Mutating a minibinder against the nucleoside diphosphate kinase regulator

Our target was the bacterial nucleoside diphosphate kinase regulator, with this sequence: MKKDIDAKKIYITEDDMNRLEEVLAIAARNAKRDFKHLEGLTKELMKAEIVDSTEIPSNVITMNSRVLLNDLEQNVTKEYVVAYPGDANIEQNRVSVLSPLGTAMIGCRVGHILKVKTPTGERRLKVQKILYQPEKAGDYHL

The minibinder started out as: DKYLNDPAIAPTLRLHRVLANALGVSEEEFERNQRLIVDAASKMGTPEGRRRAAAEVFLVLLREMPEQYLARQAARAGQ

The two are predicted to dock like this:
Amino acid sequence: MKKDIDAKKIYITEDDMNRLEEVLAIAARNAKRDFKHLEGLTKELMKAEIVDSTEIPSNVITMNSRVLLNDLEQNVTKEYVVAYPGDANIEQNRVSVLSPLGTAMIGCRVGHILKVKTPTGERRLKVQKILYQPEKAGDYHL
Amino acid sequence: DKYLNDPAIAPTLRLHRVLANALGVSEEEFERNQRLIVDAASKMGTPEGRRRAAAEVFLVLLREMPEQYLARQAARAGQ
Repeated sequence: MKKDIDAKKIYITEDDMNRLEEVLAIAARNAKRDFKHLEGLTKELMKAEIVDSTEIPSNVITMNSRVLLNDLEQNVTKEYVVAYPGDANIEQNRVSVLSPLGTAMIGCRVGHILKVKTPTGERRLKVQKILYQPEKAGDYHL
Repeated sequence: DKYLNDPAIAPTLRLHRVLANALGVSEEEFERNQRLIVDAASKMGTPEGRRRAAAEVFLVLLREMPEQYLARQAARAGQ
């Protein structure tokens, strides 16, 4: 994609950035086959405007946010949580931030259309609503 | 260097330090690579231009660093 590094600005809290940096460090040492995921998340974080956790707008997807996504191709709406890798659980729709979907979600605002590559093509998922944002709920210790 | 504290490239510089450490990049090579990133940014007159220039250089490095790390690990395993 010719706009890999200059796409739309995303917002990441300082707390999330610190933890995501640690996720990348661990992944890098253990990523014998996962360099694509390392590169993907790194690319997104380079676009970040880093903000204080108390200043993050309530319409931004942060780590551990519960988000309603509308798949524009299948016309289906599903709930997802953006999770750290150790808390990921596909059966509970807790997607790892290192996954293509989790990487596309982090830092994006309600109304954005996420583009996610799959084996069968590109899917467009609209961020319809944030059902739970830890920062808005005052849950700064997750 | 004044660009070491530039908010426009701070995320890139932070990520470079973290990943270089994790991937065993020597201090000498890290300093050379950081100079490349900062030098590219220093040529741009706007914050967005500096962000993009720094990011483009770091992406090239990022594609090389894991392969170099794996090569070093393979050499150690073979003695």

Every structure and every effect on binding that I'll describe was predicted by computer, and none was measured.

The first trial was E56R, and here's the deal: the variant was predicted to bind about as well as the starting design. Position 56, in the binder's third helix, made no steady contact with the target as either glutamate or arginine, which probably explains why reversing its charge mattered so little. The starting sequence remained our working design.

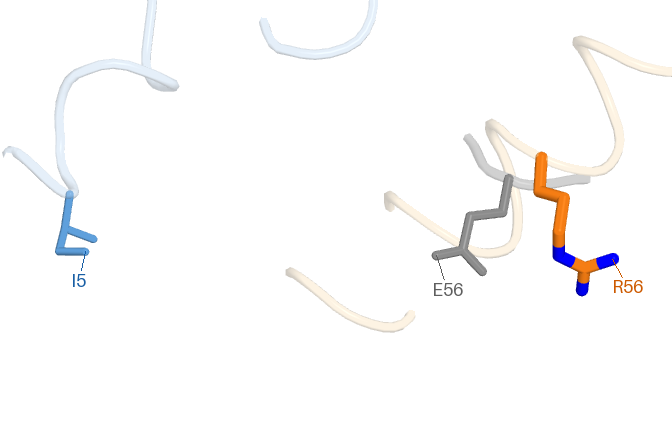
E56R near target Ile5, with the old side chain in gray, the new one in orange and the target in blue. Here and below, any dashes link polar atoms that lie close in one sampled model; the discussion ignores those that don't recur across predictions.

Next came L59I. Of the two, the working design and this variant, neither was the better predicted binder. Leu59, also in the third helix, rested against the target's Lys43 and Met46, and isoleucine, equally large and similarly greasy, kept both partners. A backbone hydrogen bond from binder Ala22 to target Arg29 disappeared at no apparent cost. Leucine stayed.

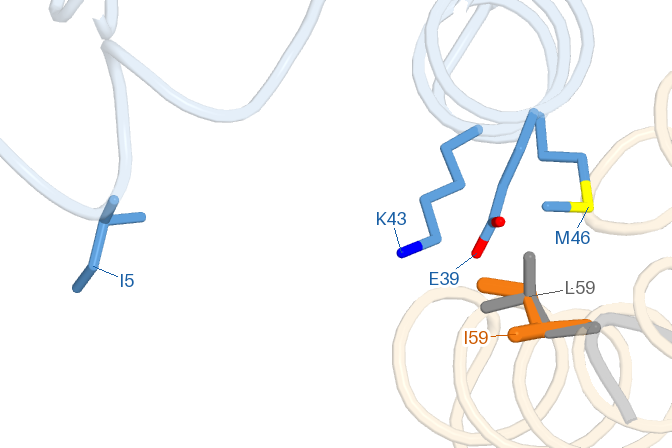
L59I with target residues Glu39, Lys43 and Met46.

Grafting L15S onto the working design loosened its predicted grip on the target. Leu15, in the binder's first helix, sat against a hydrophobic patch formed by the target's Met17, Leu45 and Met46. Serine only grazed target Met17, Leu24 and Thr42, and the hydrogen bond from binder Ala22 was lost again. A small polar side chain presumably left that patch poorly covered, and the mutation was dropped.

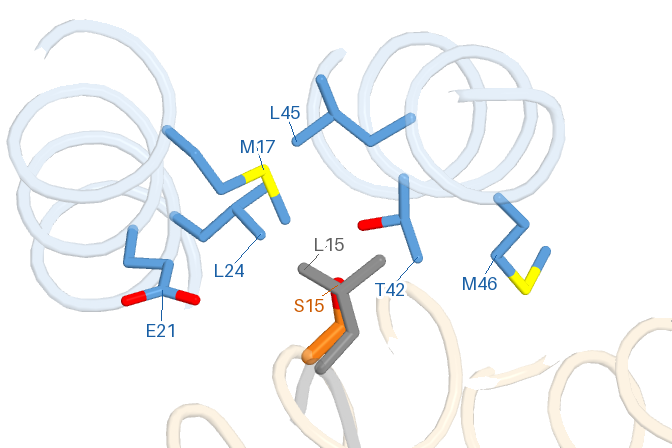
L15S among target residues Met17, Leu24, Thr42, Leu45 and Met46.

With L15Y, predicted binding weakened sharply. Tyrosine traded leucine's partners for the target's Glu21, Leu24 and Thr42, forming a hydrogen bond to the threonine. Meanwhile, binder Arg14, Leu19 and Leu59 lost their respective contacts with target Glu14, Leu24 and Met46. I read this as a ring too bulky for the site, unsettling its neighbors. Together with the serine result, it suggested a need for a medium-sized hydrophobic residue, and Leu15 stayed.

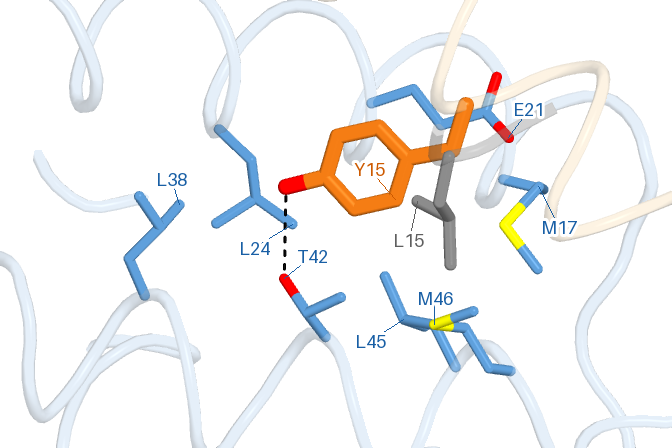
L15Y with target residues Met17, Glu21, Leu24, Thr42, Leu45 and Met46.

So here's the deal with the next variant, R14E: it was predicted to bind far worse. Arg14, in the binder's first helix, had formed salt bridges with the target's Glu14 and Glu21 and a hydrogen bond to its Asn18. Glutamate gave up all of those and set a negative charge against target Glu21, so repulsion was a likely culprit. Binder Leu15 also lost touch with target Met17. The working design was unchanged.

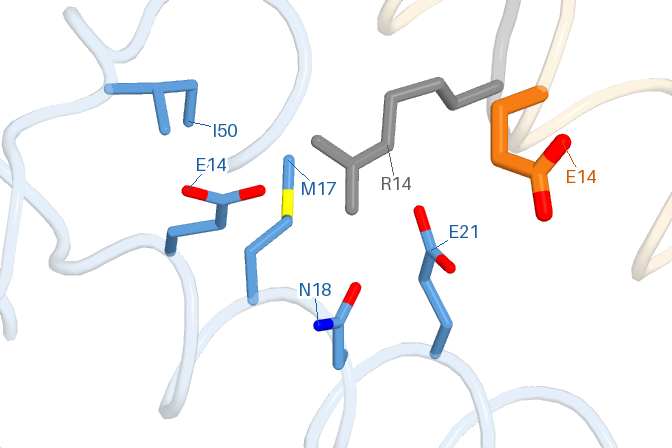
R14E facing target residues Glu14, Met17, Asn18 and Glu21.

Between the working design and the L62A variant, the prediction favored neither. Leu62, in the third helix, had leaned on the target's Glu39 and Thr42, whereas alanine met its Phe35. Elsewhere, binder Leu19, Arg51 and Leu70 picked up target Phe35, Lys47 and Lys32, respectively. Those new contacts may have made up for the shorter side chain, but with no net gain, leucine was retained.

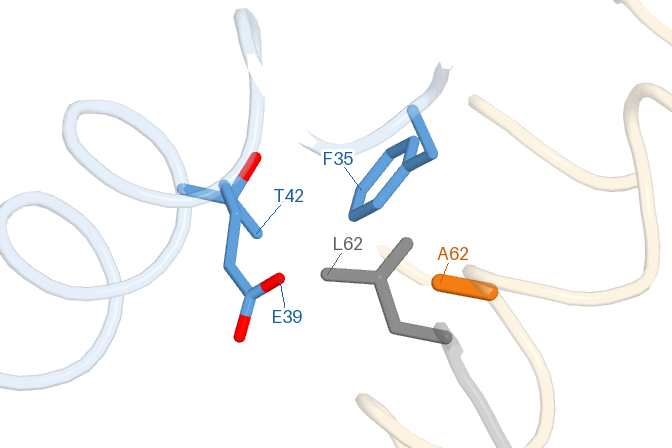
L62A with target residues Phe35, Glu39 and Thr42.

Grafting R14Y onto the working design improved its predicted grip. Arginine's salt bridges and its hydrogen bond to target Asn18 were gone, but tyrosine lay against the target's Met17 and Glu21 and formed a hydrogen bond to that glutamate. Binder Leu15 gave up its own contact with Met17. Tyrosine plausibly suited this mixed surface because its ring can cover nonpolar atoms while its hydroxyl engages an acid. R14Y was carried forward.

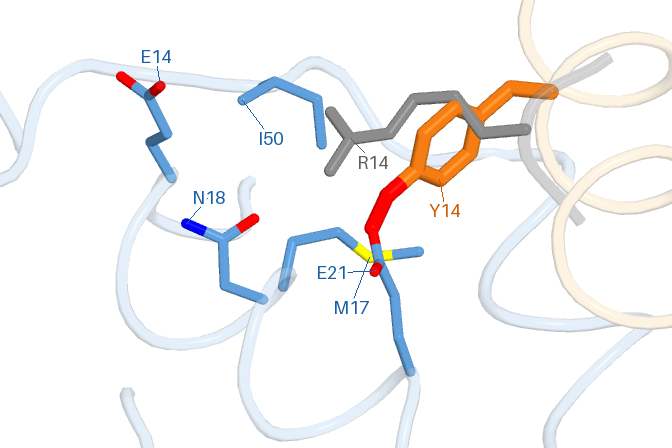
R14Y beside target residues Glu14, Met17, Asn18 and Glu21.

With R63W added to that new working design, modelled binding weakened greatly. Arg63, in the binder's third helix, touched the target's Phe35, and so did tryptophan, so the contacts didn't explain the drop. Losing a flexible, positive side chain near target Glu39 might have mattered, but that is a guess. Arginine stayed.

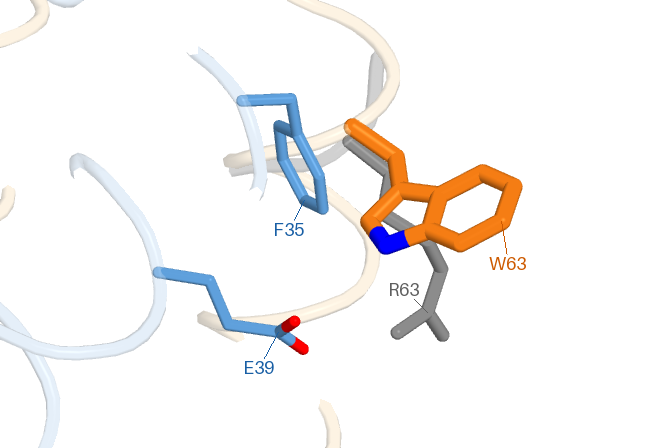
R63W with target residues Phe35 and Glu39.

Now, here's the deal with P11M: this variant was predicted to bind better. Pro11, in the binder's first helix, had reached only the target's Met46. Methionine kept that contact and extended to target Met17, Leu45 and Ile50, although binder Thr12 and Ala55 let go of Met46. A long, flexible, nonpolar side chain seemed to cover the hydrophobic patch more fully than proline's compact ring could. P11M joined R14Y in the working design.

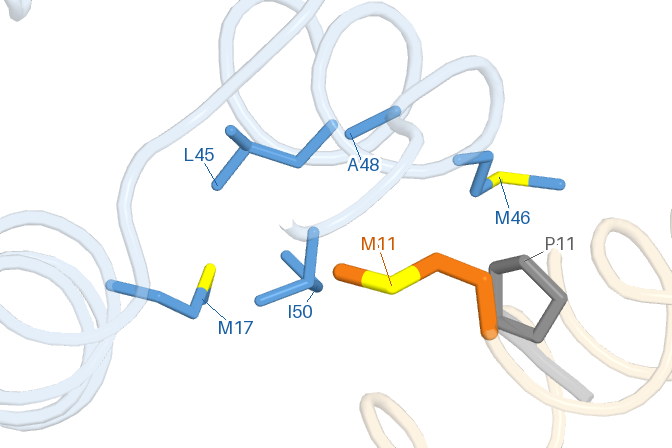
P11M among target residues Met17, Leu45, Met46 and Ile50.

Of the two in the next trial, the working design and the L23M variant, the better predicted binder was the working design. Leu23, in the first helix, contacted the target's Ala28 and Arg29, and methionine held only Ala28. Farther away, binder Met11 lost target Met17 and Leu45, binder Leu62 exchanged target Leu38 for Phe35, and binder Pro66 also met Phe35. Leucine's branched shape may have seated the helix better, and it was kept.

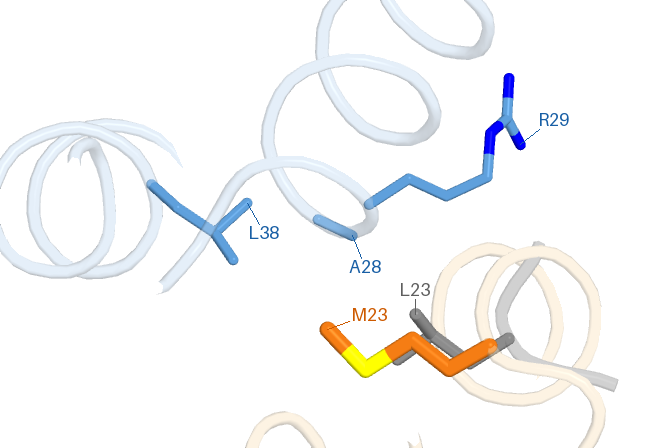
L23M with target residues Ala28, Arg29 and Leu38.

Grafting L19K onto the working design severely loosened its computed grip. Leu19, in the binder's first helix, had nestled against the target's Leu24. The lysine variant could not be placed reliably on the target, so I have no new contacts to describe. Burying a charge among hydrophobic side chains is generally costly, which is a reasonable guess at what happened here. The mutation was discarded.

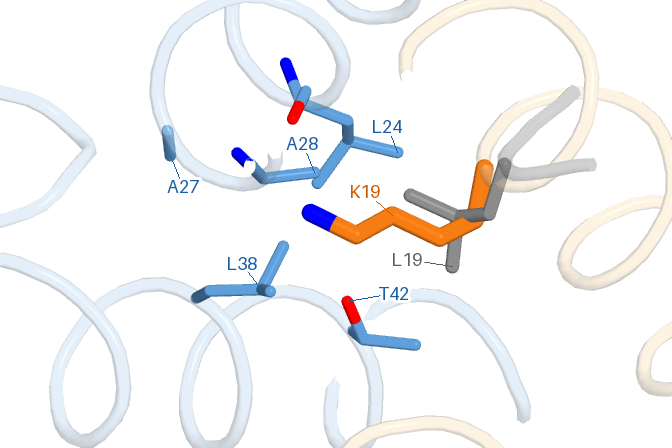
L19K, with the variant laid onto the earlier design's pose, near target residues Leu24, Ala28, Leu38 and Thr42.

With Y14R, which restored the original residue, predicted binding weakened. Arginine recovered its salt bridges to target Glu14 and Glu21 and its hydrogen bond to Asn18, but lacked tyrosine's packing against Met17 and Glu21. Among other shifts, binder Leu15 regained target Met17 and binder Met11 lost target Leu45. Salt bridges must compete with water, which may be why tyrosine came out ahead with either proline or methionine at binder position 11. Tyr14 stayed.

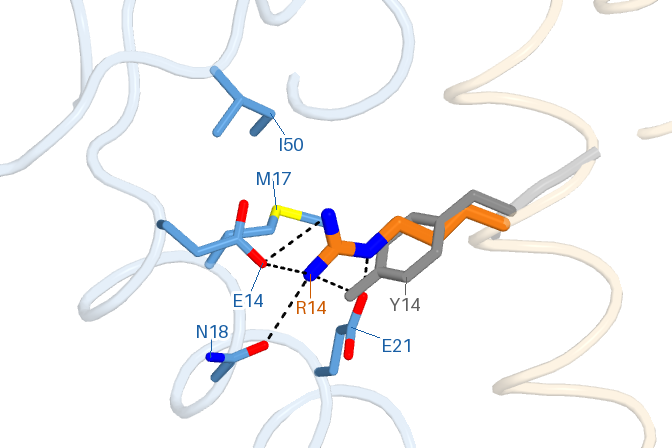
Y14R with target residues Glu14, Met17, Asn18 and Glu21.

As for F58W, here's the deal: it was expected to bind worse. Phe58, in the binder's third helix, lay across the target's Thr42 and Met46, as did tryptophan. Around it, binder Met11 moved from target Met17 and Leu45 to Ala48, and binder Thr12 and Ala55 returned to target Met46. The larger ring may have nudged the helices into a poorer fit, though the contacts alone didn't establish that. Phenylalanine was retained.

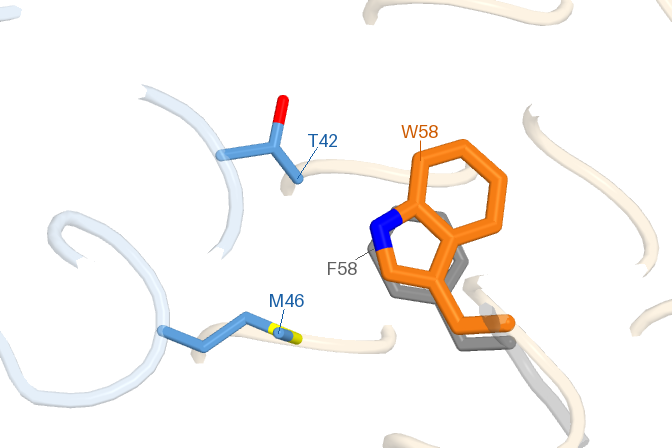
F58W with target residues Thr42 and Met46.

Between the working design and the M11L variant, the better modelled binder was the working design. Where the binder's Met11 had spanned target Met17, Leu45, Met46 and Ile50, leucine reached just Met46 and Ala48. Being hydrophobic was apparently not enough. Both leucine and proline fell short here, which suggested that methionine's longer, unbranched chain was what suited the patch. Met11 stayed.

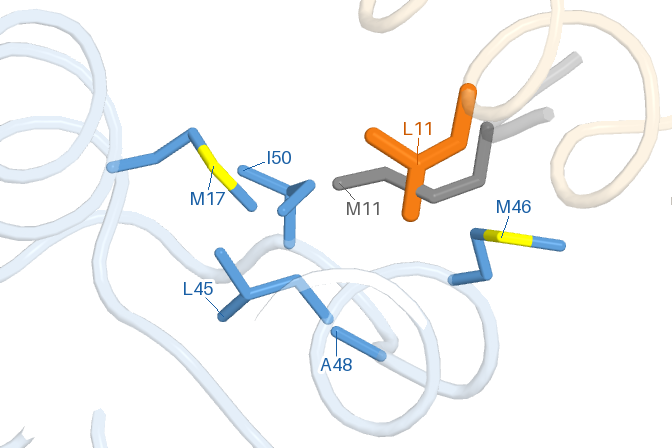
M11L among target residues Met17, Leu45, Met46, Ala48 and Ile50.

Grafting L62Y onto the working design loosened its predicted grip a great deal. The binder's Leu62 had fitted against target Leu38, Glu39 and Thr42, while tyrosine touched only Phe35. Binder Met11 lost target Met17 and Leu45, and binder Ala22 lost its hydrogen bond to target Arg29. Remember that alanine had made a similar switch to Phe35 without penalty in an earlier design, so the likelier problem was tyrosine's bulk. Leucine remained.

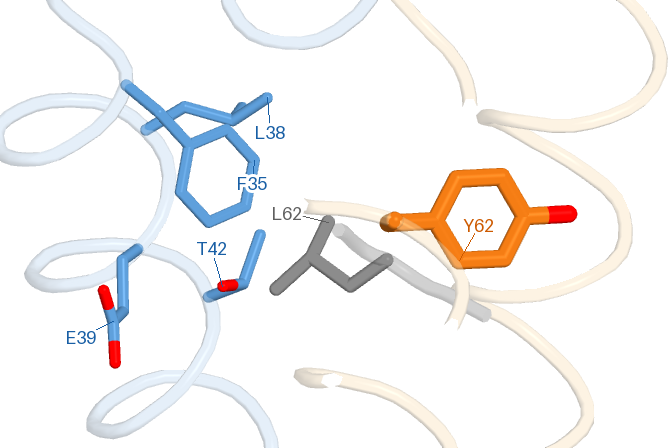
L62Y with target residues Phe35, Leu38, Glu39 and Thr42.

With L70T, predicted binding held about steady, and the working design stood. Leu70, in the third helix, had touched the target's Lys32, and threonine found no lasting partner, so that contact seemed dispensable. Notice that binder Met11 lost target Met17 and Leu45 here too. That should make us wary of blaming those same losses for the outcomes of L23M, F58W or L62Y.

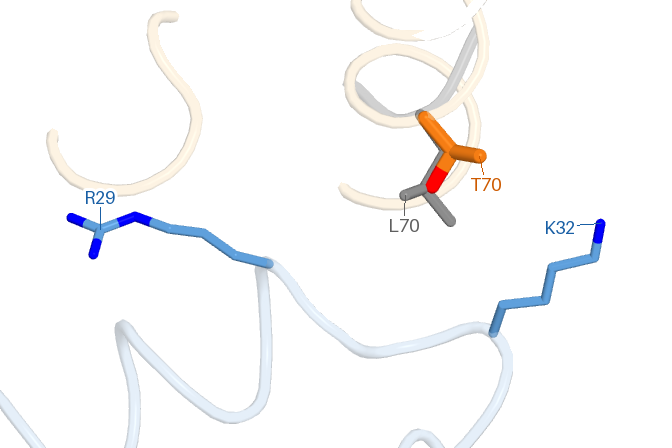
L70T near target residues Arg29 and Lys32.

The best design overall was therefore P11M/R14Y, which had a confidently modelled interface and was predicted to bind far better than the start. Its sequence was: DKYLNDPAIAMTLYLHRVLANALGVSEEEFERNQRLIVDAASKMGTPEGRRRAAAEVFLVLLREMPEQYLARQAARAGQ

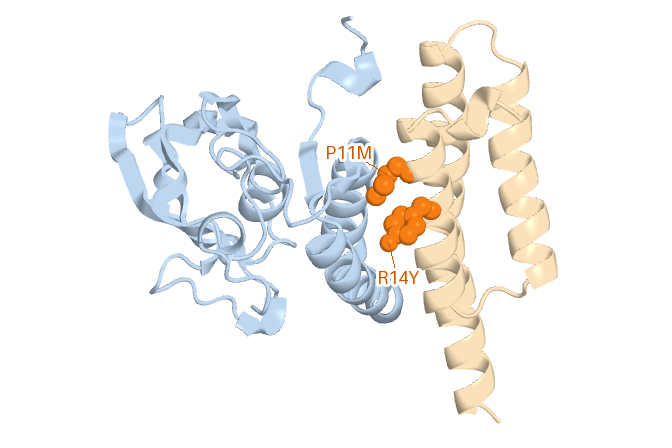
The whole final complex, with the target in pale blue, the binder in pale orange and the P11M/R14Y side chains as orange spheres.

So what does this target want from a binder? Along the binder's first helix, the predictions favored a long, flexible methionine at 11 and a medium-sized leucine at 15, together covering the target's Met17, Leu45, Met46 and Ile50. At binder position 14 they favored tyrosine, which combined packing with a hydrogen bond to target Glu21. Leucines at 19 and 23 extended the hydrophobic face to the target's Leu24 and Ala28.

On the third helix, they favored phenylalanine at 58 against target Thr42 and Met46, and arginine at 63, which in the final model touched target Phe35 and formed a salt bridge with Glu39. Binder position 59 accepted leucine or isoleucine, 62 accepted leucine or alanine, and 56 and 70 were indifferent to the mutations tried.

The things to avoid, according to the predictions, were above all a negative charge at binder position 14, lysine at 19, and bulky aromatic rings at 15, 62 or 63. Less costly, but still unfavorable, were serine at 15, leucine at 11, methionine at 23 and tryptophan at 58. Even among hydrophobic side chains, size and shape appeared to matter.